A cysteine, the first of a closely spaced pair, sat in a loop at the binding site, which also took in other loops and a helix carrying both charged and hydrophobic side chains. The target was a glutaredoxin domain-containing protein from Bacillota, and the binder was a nanobody of 119 residues. None of these binders was made or tested, so every structure and binding effect is a prediction.

Target sequence: MVTFYGSHICGGCREAKELFAQKGFSDFQFVEITESTDNLRAFLQLRDHREELRQAREAGMIGIPCFVREDGSITLEAADVLKEAGLGC

Starting nanobody: EVQLVESGGGLVQPGGSLTLSCAASGSTFIFDFMAWYRQAPGKKRELVAGIFSGGSTDYMDSVKGRFTISRDNAKNSVYLQMNSLRAEDTAVYYCAAFYISSRGNRLYWGQGTLVTVSS

Predicted complex (target, then binder):
């Protein structure tokens, strides 16, 4: 199960949800960072420290959507998640 | 472009108080989240306190009960009241603001204001 940090306001997050639905991928938990201070703090621990988020930090971007795999590794690309689930194309 | 400007830093004795202010300019929108971070010499930047546009607040454990964050959406400003200051609160304090929209997601930083707590 992949942890999907994002916001319902975010266009890229909506696009990722739409793509997941189109490809039949549902093995994720969405974590809405704009509706909960606990959720935001959890995301910021990743965003502020993880190497995978370095480019986002340097570009002044928040870094969502952000996908955390079960092993704790991170990708910011929904396509990586789909490819790993055998749903890429 | 959006600019965040902090003020209110300075030298204070242990047990003293300071109020930090941060004003945003170059923006016509209300930020979803405004926050104060701090960075002590040789340490990583850490989230001190944050406040959502709706008023919900968050604090790191070591400052709960001593620091109070507030915001004024009309002035596009965020404030940090720091009471009962300790030597370990010495750091450069940075204002941060988060804007999330369907077209983009940005995190803005101020230049920082130095707070020194020393006898």
């Amino acid at each position: 199960m992949v942890t999907f940090y994002g916001s319902h306001i975010c266009g890229g997050c909506r696009e990722a949800k739409e793509l997941f639905a189109q490809k039949g991928f549902s093995d994720f938990q969405f974590v809405e960072i704009t509706e909960s201070t606990d959720n935001l703090r959890a995301f910021l621990q990743l965003r502020d420290h993880r190497e995978e988020l370095r480019q986002a930090r340097e570009a002044g971007m928040i870094g969502i959507p952000c996908f955390v795999r079960e092993d704790g590794s991170i990708t910011l690309e929904a396509a990586d998640v789909l490819k790993e689930a055998g749903l890429g194309c | 472009e959006v600019q965040l400007v902090e003020s209110g830093g300075g030298l204070v004795q242990p047990g003293g108080s300071l109020t930090l202010s941060c004003a945003a300019s170059g923006s016509t929108f209300i930020f979803d989240f405004m926050a104060w971070y701090r960075q002590a010499p040789g340490k990583k930047r850490e989230l001190v306190a944050g406040i959502f546009s709706g008023g919900s607040t968050d604090y790191m454990d070591s400052v709960k009960g001593r620091f109070t964050i507030s915001r004024d959406n009309a002035k596009n400003s965020v404030y940090l009241q720091m009471n009962s200051l300790r030597a370990e609160d010495t750091a450069v304090y940075y204002c941060a603001a988060f804007y999330i929209s369907s077209r983009g997601n940005r995190l803005y930083w101020g230049q920082g204001t130095l707070v020194t707590v020393s006898s």

Residues are numbered sequentially along each chain, without an antibody numbering scheme. At the start, the nanobody's second binding loop, CDR2, lay along the target from T34 to R41, while CDR3 reached the target loops around C10 and I62. Each round mutated the working design, the best nanobody up to that point.

The first round tried T57->A/Y59->F in CDR2, where T57 only grazed the target's T37 and Y59 its R41. Given these mutations, the model expected essentially unaltered binding, and neither was kept. A57 still brushed T37, and the backbone of F59 hydrogen-bonded to R41. The two lost hydroxyls had probably contributed little.

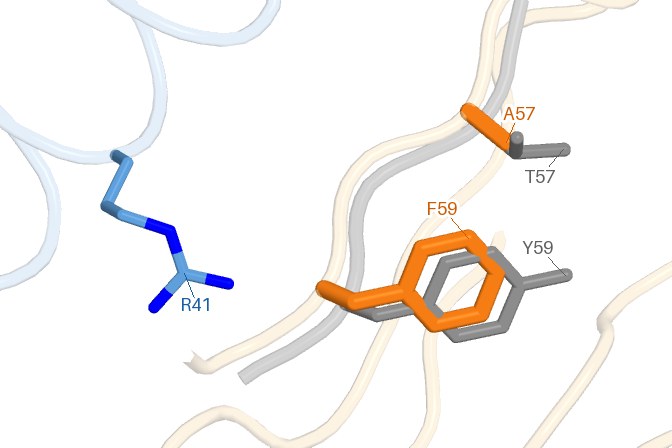
T57->A/Y59->F beside target R41, with old side chains in gray, new ones in orange and target residues in blue. Dashes in these pictures mark polar contacts in a single prediction; only those that persist from model to model count as bonds in the text.

F52->M/F98->Y changed two aromatic residues. F52 had rested against the target's T34, S36, T37 and L40, and F98, in CDR3, against its L44 and I62. The prediction was that the pair might make the nanobody a weaker binder than the working design. No reliable pose emerged. A flexible methionine or a hydroxyl near hydrophobic residues could each have been responsible.

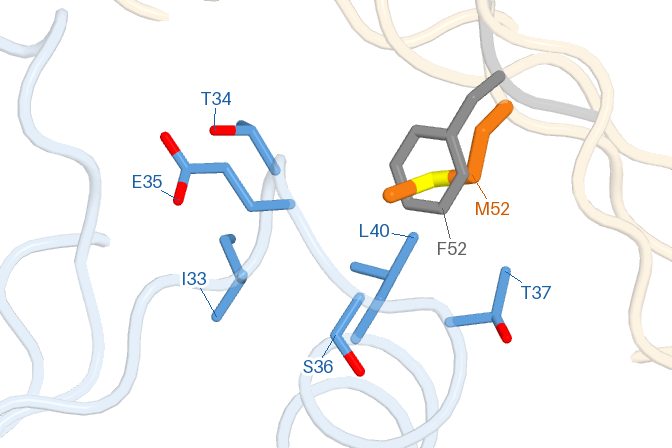
F52->M with target residues I33 through T37 and L40.

D58->R reversed the charge of a CDR2 aspartate that lay against the target's T37 and formed a salt bridge with its R41. Versus the working design, this variant was predicted to bind far worse. It could not be placed with confidence, but an arginine facing another arginine would plausibly turn attraction into repulsion.

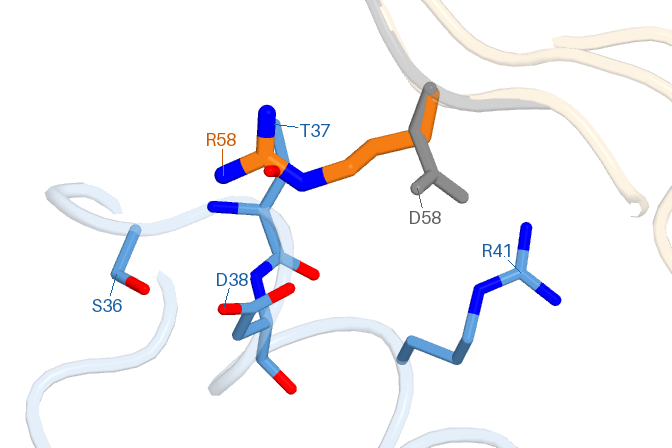
D58->R laid onto the earlier design's pose, with target S36, T37, D38 and R41.

Next came F52->T/Y99->V, replacing the ring that covered the target's T34, S36, T37 and L40 along with a CDR3 tyrosine that skimmed its I62. In the modelled complex, the variant bound less favorably than the working design. Its contacts were uncertain. Threonine may have been too short and polar for position 52, although the loss of Y99 could also have mattered.

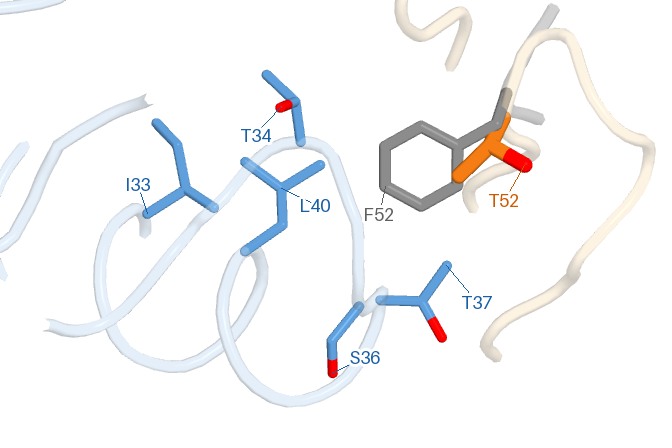
F52->T with target I33, T34, S36, T37 and L40.

S102->N/N105->Y altered CDR3, where S102 shared a backbone hydrogen bond with the target's I9 and N105 nestled among its C10, I62 and I64. As a result of these mutations, predicted affinity decreased. There was no dependable structure to inspect. Tyrosine might have crowded the space between the target loops, but its effect could not be separated from that of N102.

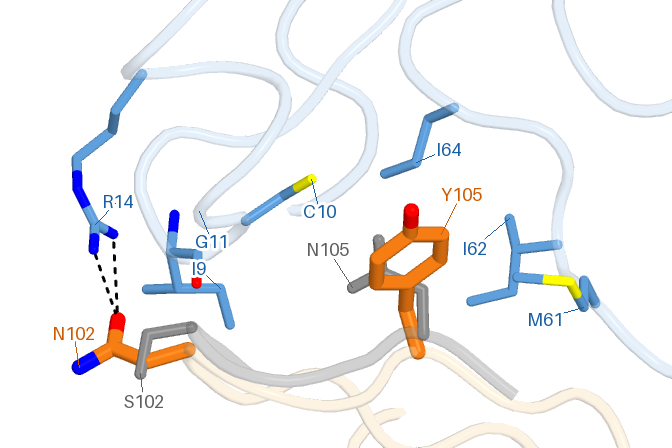
S102->N/N105->Y with target residues including I9, C10, I62 and I64.

D58->N swapped the acid paired with the target's R41 for a neutral amide. Given this mutation, the model expected greatly diminished binding, and it settled on no clear pose. Because asparagine is nearly the same size and shape as aspartate, the missing charge was the likely cause.

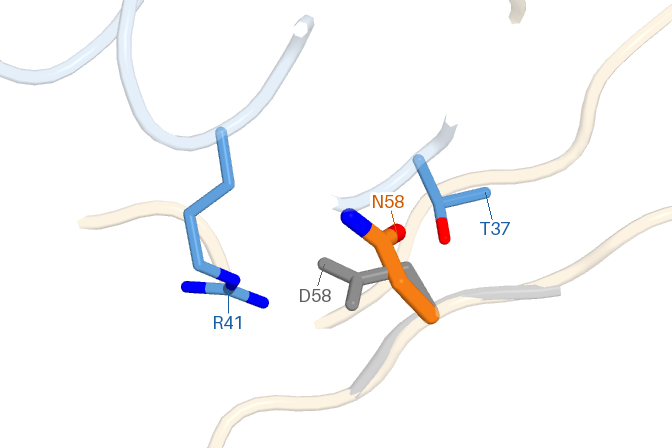
D58->N laid onto the earlier design's pose, with target T37 and R41.

F33->M/D58->E replaced a CDR1 ring that leaned on the target's L40 and lengthened the acid facing its R41. By the prediction, this might leave the nanobody far less potent at binding than the working design. The new arrangement was unresolved. Keeping the negative charge was evidently not enough: glutamate may have overreached, methionine may have covered L40 poorly, or both.

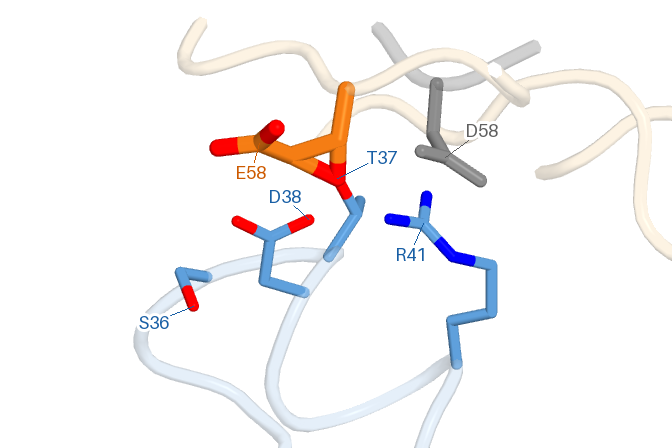
D58->E with target S36, T37, D38 and R41.

F52->L/L107->I kept both positions hydrophobic. F52 had covered the target's T34, S36, T37 and L40, while L107 in CDR3 touched its R47 and made a backbone hydrogen bond with its G60. Versus the working design, the variant was predicted to bind better, and both mutations were carried forward.

L52 gave up L40 but kept the other contacts, and I107 retained the G60 bond while packing against I62 instead of R47. The nanobody's F33 also reached target L44, and its K44 left target H49. The new side chains may have allowed a snugger hydrophobic fit, though neither could be credited alone.

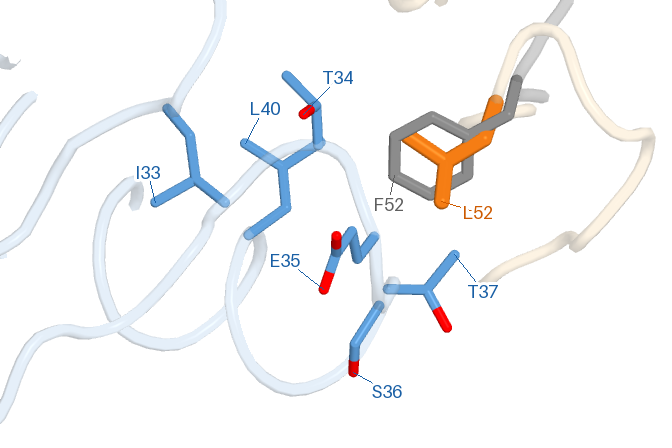
F52->L with target residues I33 through T37 and L40.

S56->R/T57->L enlarged two CDR2 residues that had hardly reached the target's T37. With this change, computed affinity increased, and the variant became the working design. R56 hydrogen-bonded to the backbone of target E35, and the backbone of L57 to T37. The nanobody's framework residue L47 gained packing and a backbone hydrogen bond with target R41, while its F33 lost L44. Arginine's reach, a small shift of the loop, or both could explain the gain.

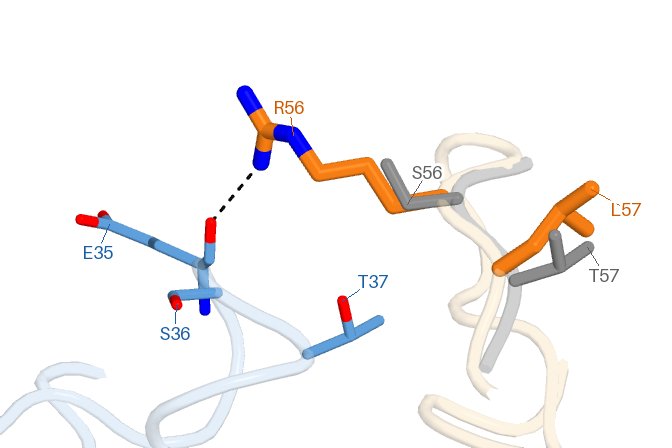
S56->R/T57->L with target E35, S36 and T37.

I100->Q/S101->Y returned to CDR3. I100 had been tucked against the target's S7, I9, C10 and I62, while S101 lightly touched I9 through G11. In the modelled complex, this variant bound much less favorably than the working design. With no trustworthy pose, the cause stayed open: glutamine may have suited the largely hydrophobic patch badly, or tyrosine may have lacked room.

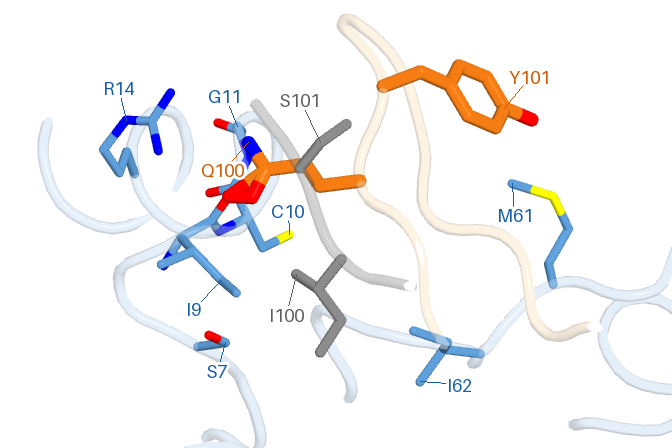
I100->Q/S101->Y with target residues including S7, I9, C10, G11 and I62.

L52->W put the largest side chain where leucine had met the target's T34, S36 and T37. As a result, predicted affinity fell sharply. The variant's position on the target was uncertain, but a spot that accommodated leucine and phenylalanine was probably too tight for a double ring.

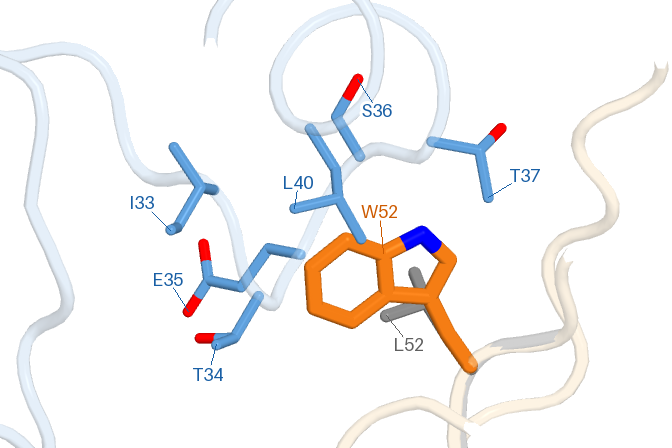
L52->W laid onto the earlier design's pose, with target I33 through T37 and L40.

Y59->R changed a CDR2 tyrosine at the fringe of the target's R41. Given this mutation, the model expected much weaker binding. R59 itself still only brushed R41, but the nanobody's L47 lost its hold on that residue, and its L57 lost the hydrogen bond to target T37. A positive charge near R41 may have unsettled this whole stretch.

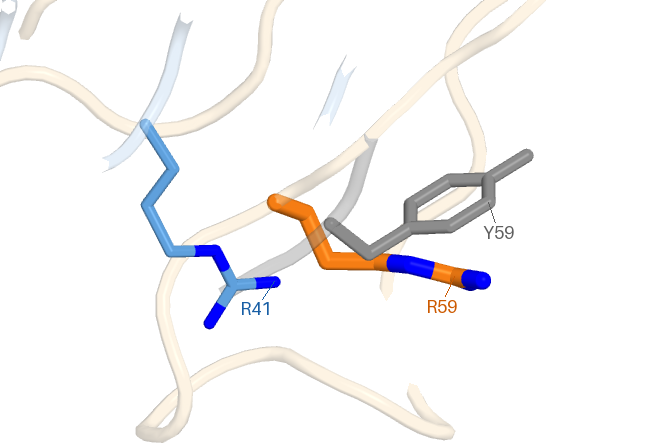
Y59->R beside target R41.

D58->L/S102->R replaced the acid bridged to the target's R41 and a serine that by then only skimmed its I9, G11 and R14. The prediction suggested a binder about as potent as the working design, which stayed unchanged.

L58 packed against target T37, L40 and R41, and R102 made a backbone hydrogen bond with G11, although its charge lay near R14. The nanobody's F33 and L52 picked up target L44 and L40, respectively, and its Y59 replaced L47 in hydrogen-bonding to R41. Hydrophobic packing may have stood in for the salt bridge, or R102 may have offset its loss.

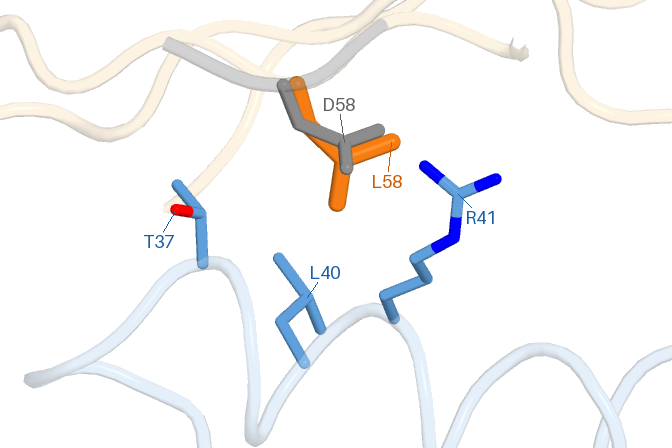
D58->L with target T37, L40 and R41.

L57->H/D58->V altered two neighbors, one bonded through its backbone to the target's T37 and the other paired with its R41. In the computed complex, the variant bound far less favorably than the working design. No convincing pose was found. Valine lacks both aspartate's charge and leucine's reach, which could account for the drop, but histidine may have shared the blame.

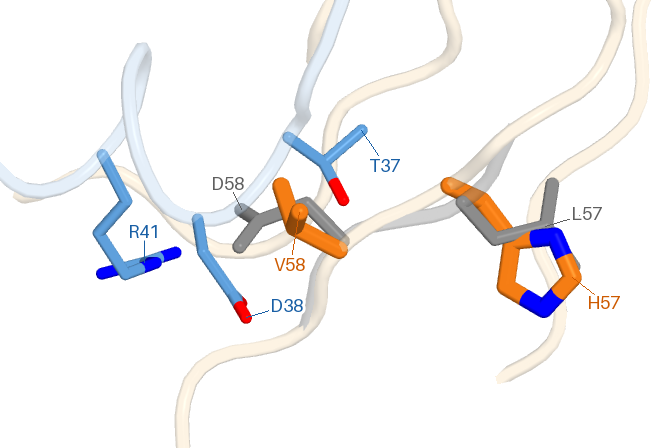
L57->H/D58->V laid onto the earlier design's pose, with target T37, D38 and R41.

D32->F put an aromatic ring in CDR1, in place of an acid that had scarcely touched the target's I9. As a result, predicted affinity rose greatly, and the mutation joined the working design. F32 settled against target T34 and I62. Around it, the nanobody's I100 traded I62 for T34, and its L52 traded T34 for E35. The ring probably buried hydrophobic surface that a charged, water-loving aspartate could not use.

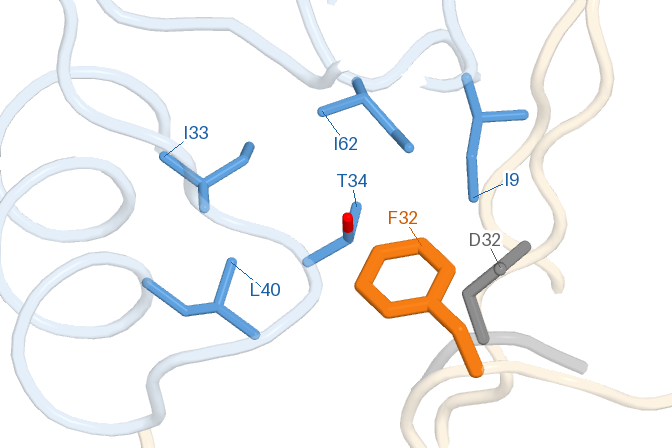
D32->F with target I9, I33, T34, L40 and I62.

S101->T/G104->L added bulk to CDR3, where S101 had grazed the target's I9 and C10 and G104 had no consistent contact. Given these mutations, the model expected about the same binding, and they were not kept. Both new residues stayed peripheral, which probably explained the indifference. The nanobody's S102 and I107 gained contacts with target R14 and R47, respectively, while its R106 lost its packing against G60.

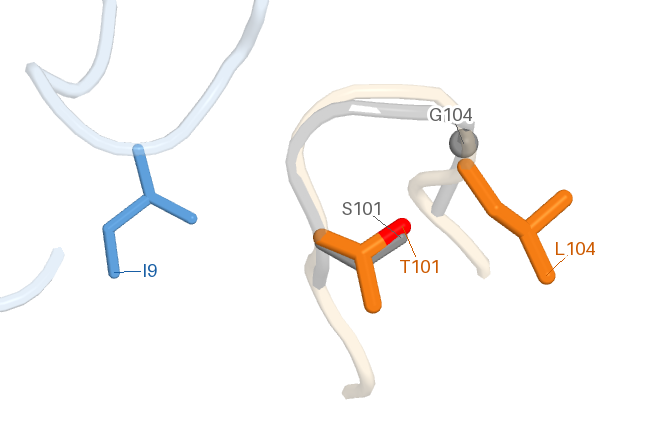
S101->T/G104->L with target I9.

The best design overall carried D32->F/F52->L/S56->R/T57->L/L107->I. Its interface was modelled with confidence, and it was predicted to bind far better than the starting nanobody.

Final nanobody: EVQLVESGGGLVQPGGSLTLSCAASGSTFIFFFMAWYRQAPGKKRELVAGILSGGRLDYMDSVKGRFTISRDNAKNSVYLQMNSLRAEDTAVYYCAAFYISSRGNRIYWGQGTLVTVSS

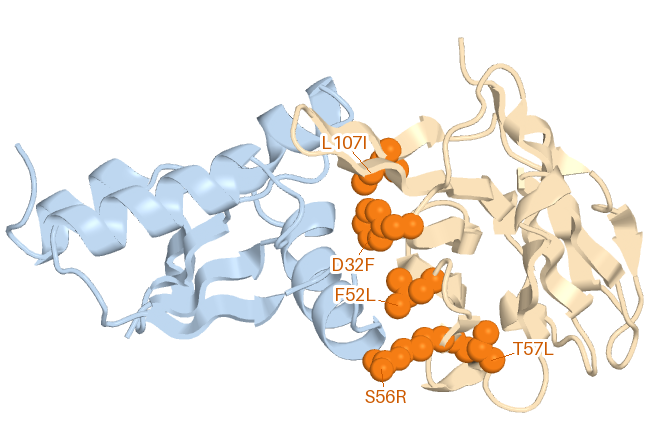
The final complex, with the target in pale blue, the nanobody in pale orange and side chains that differ from the start as orange spheres.

Taken together, the predictions favored hydrophobic cover for the target's I9, C10, T34, L40, L44 and I62, supplied by the nanobody's F32, F33, F98, I100 and I107. F32 had the clearest support, since the others were only ever changed in pairs. Hydrogen bonds from CDR3 to the backbone of target G11, G60 and I62 completed that side.

Along target E35 to R41, the favored CDR2 had a medium-sized hydrophobic residue at 52, arginine and leucine together at 56 and 57, and aspartate at 58 facing R41. Leucine was the only replacement tolerated at 58, and it was tried only alongside R102. Position 59 accepted either tyrosine or phenylalanine. The predictions argued most directly against tryptophan at 52, asparagine at 58, and arginine at 58 or 59, and more tentatively against making the hydrophobic contacts at 52, 98 and 100 more polar.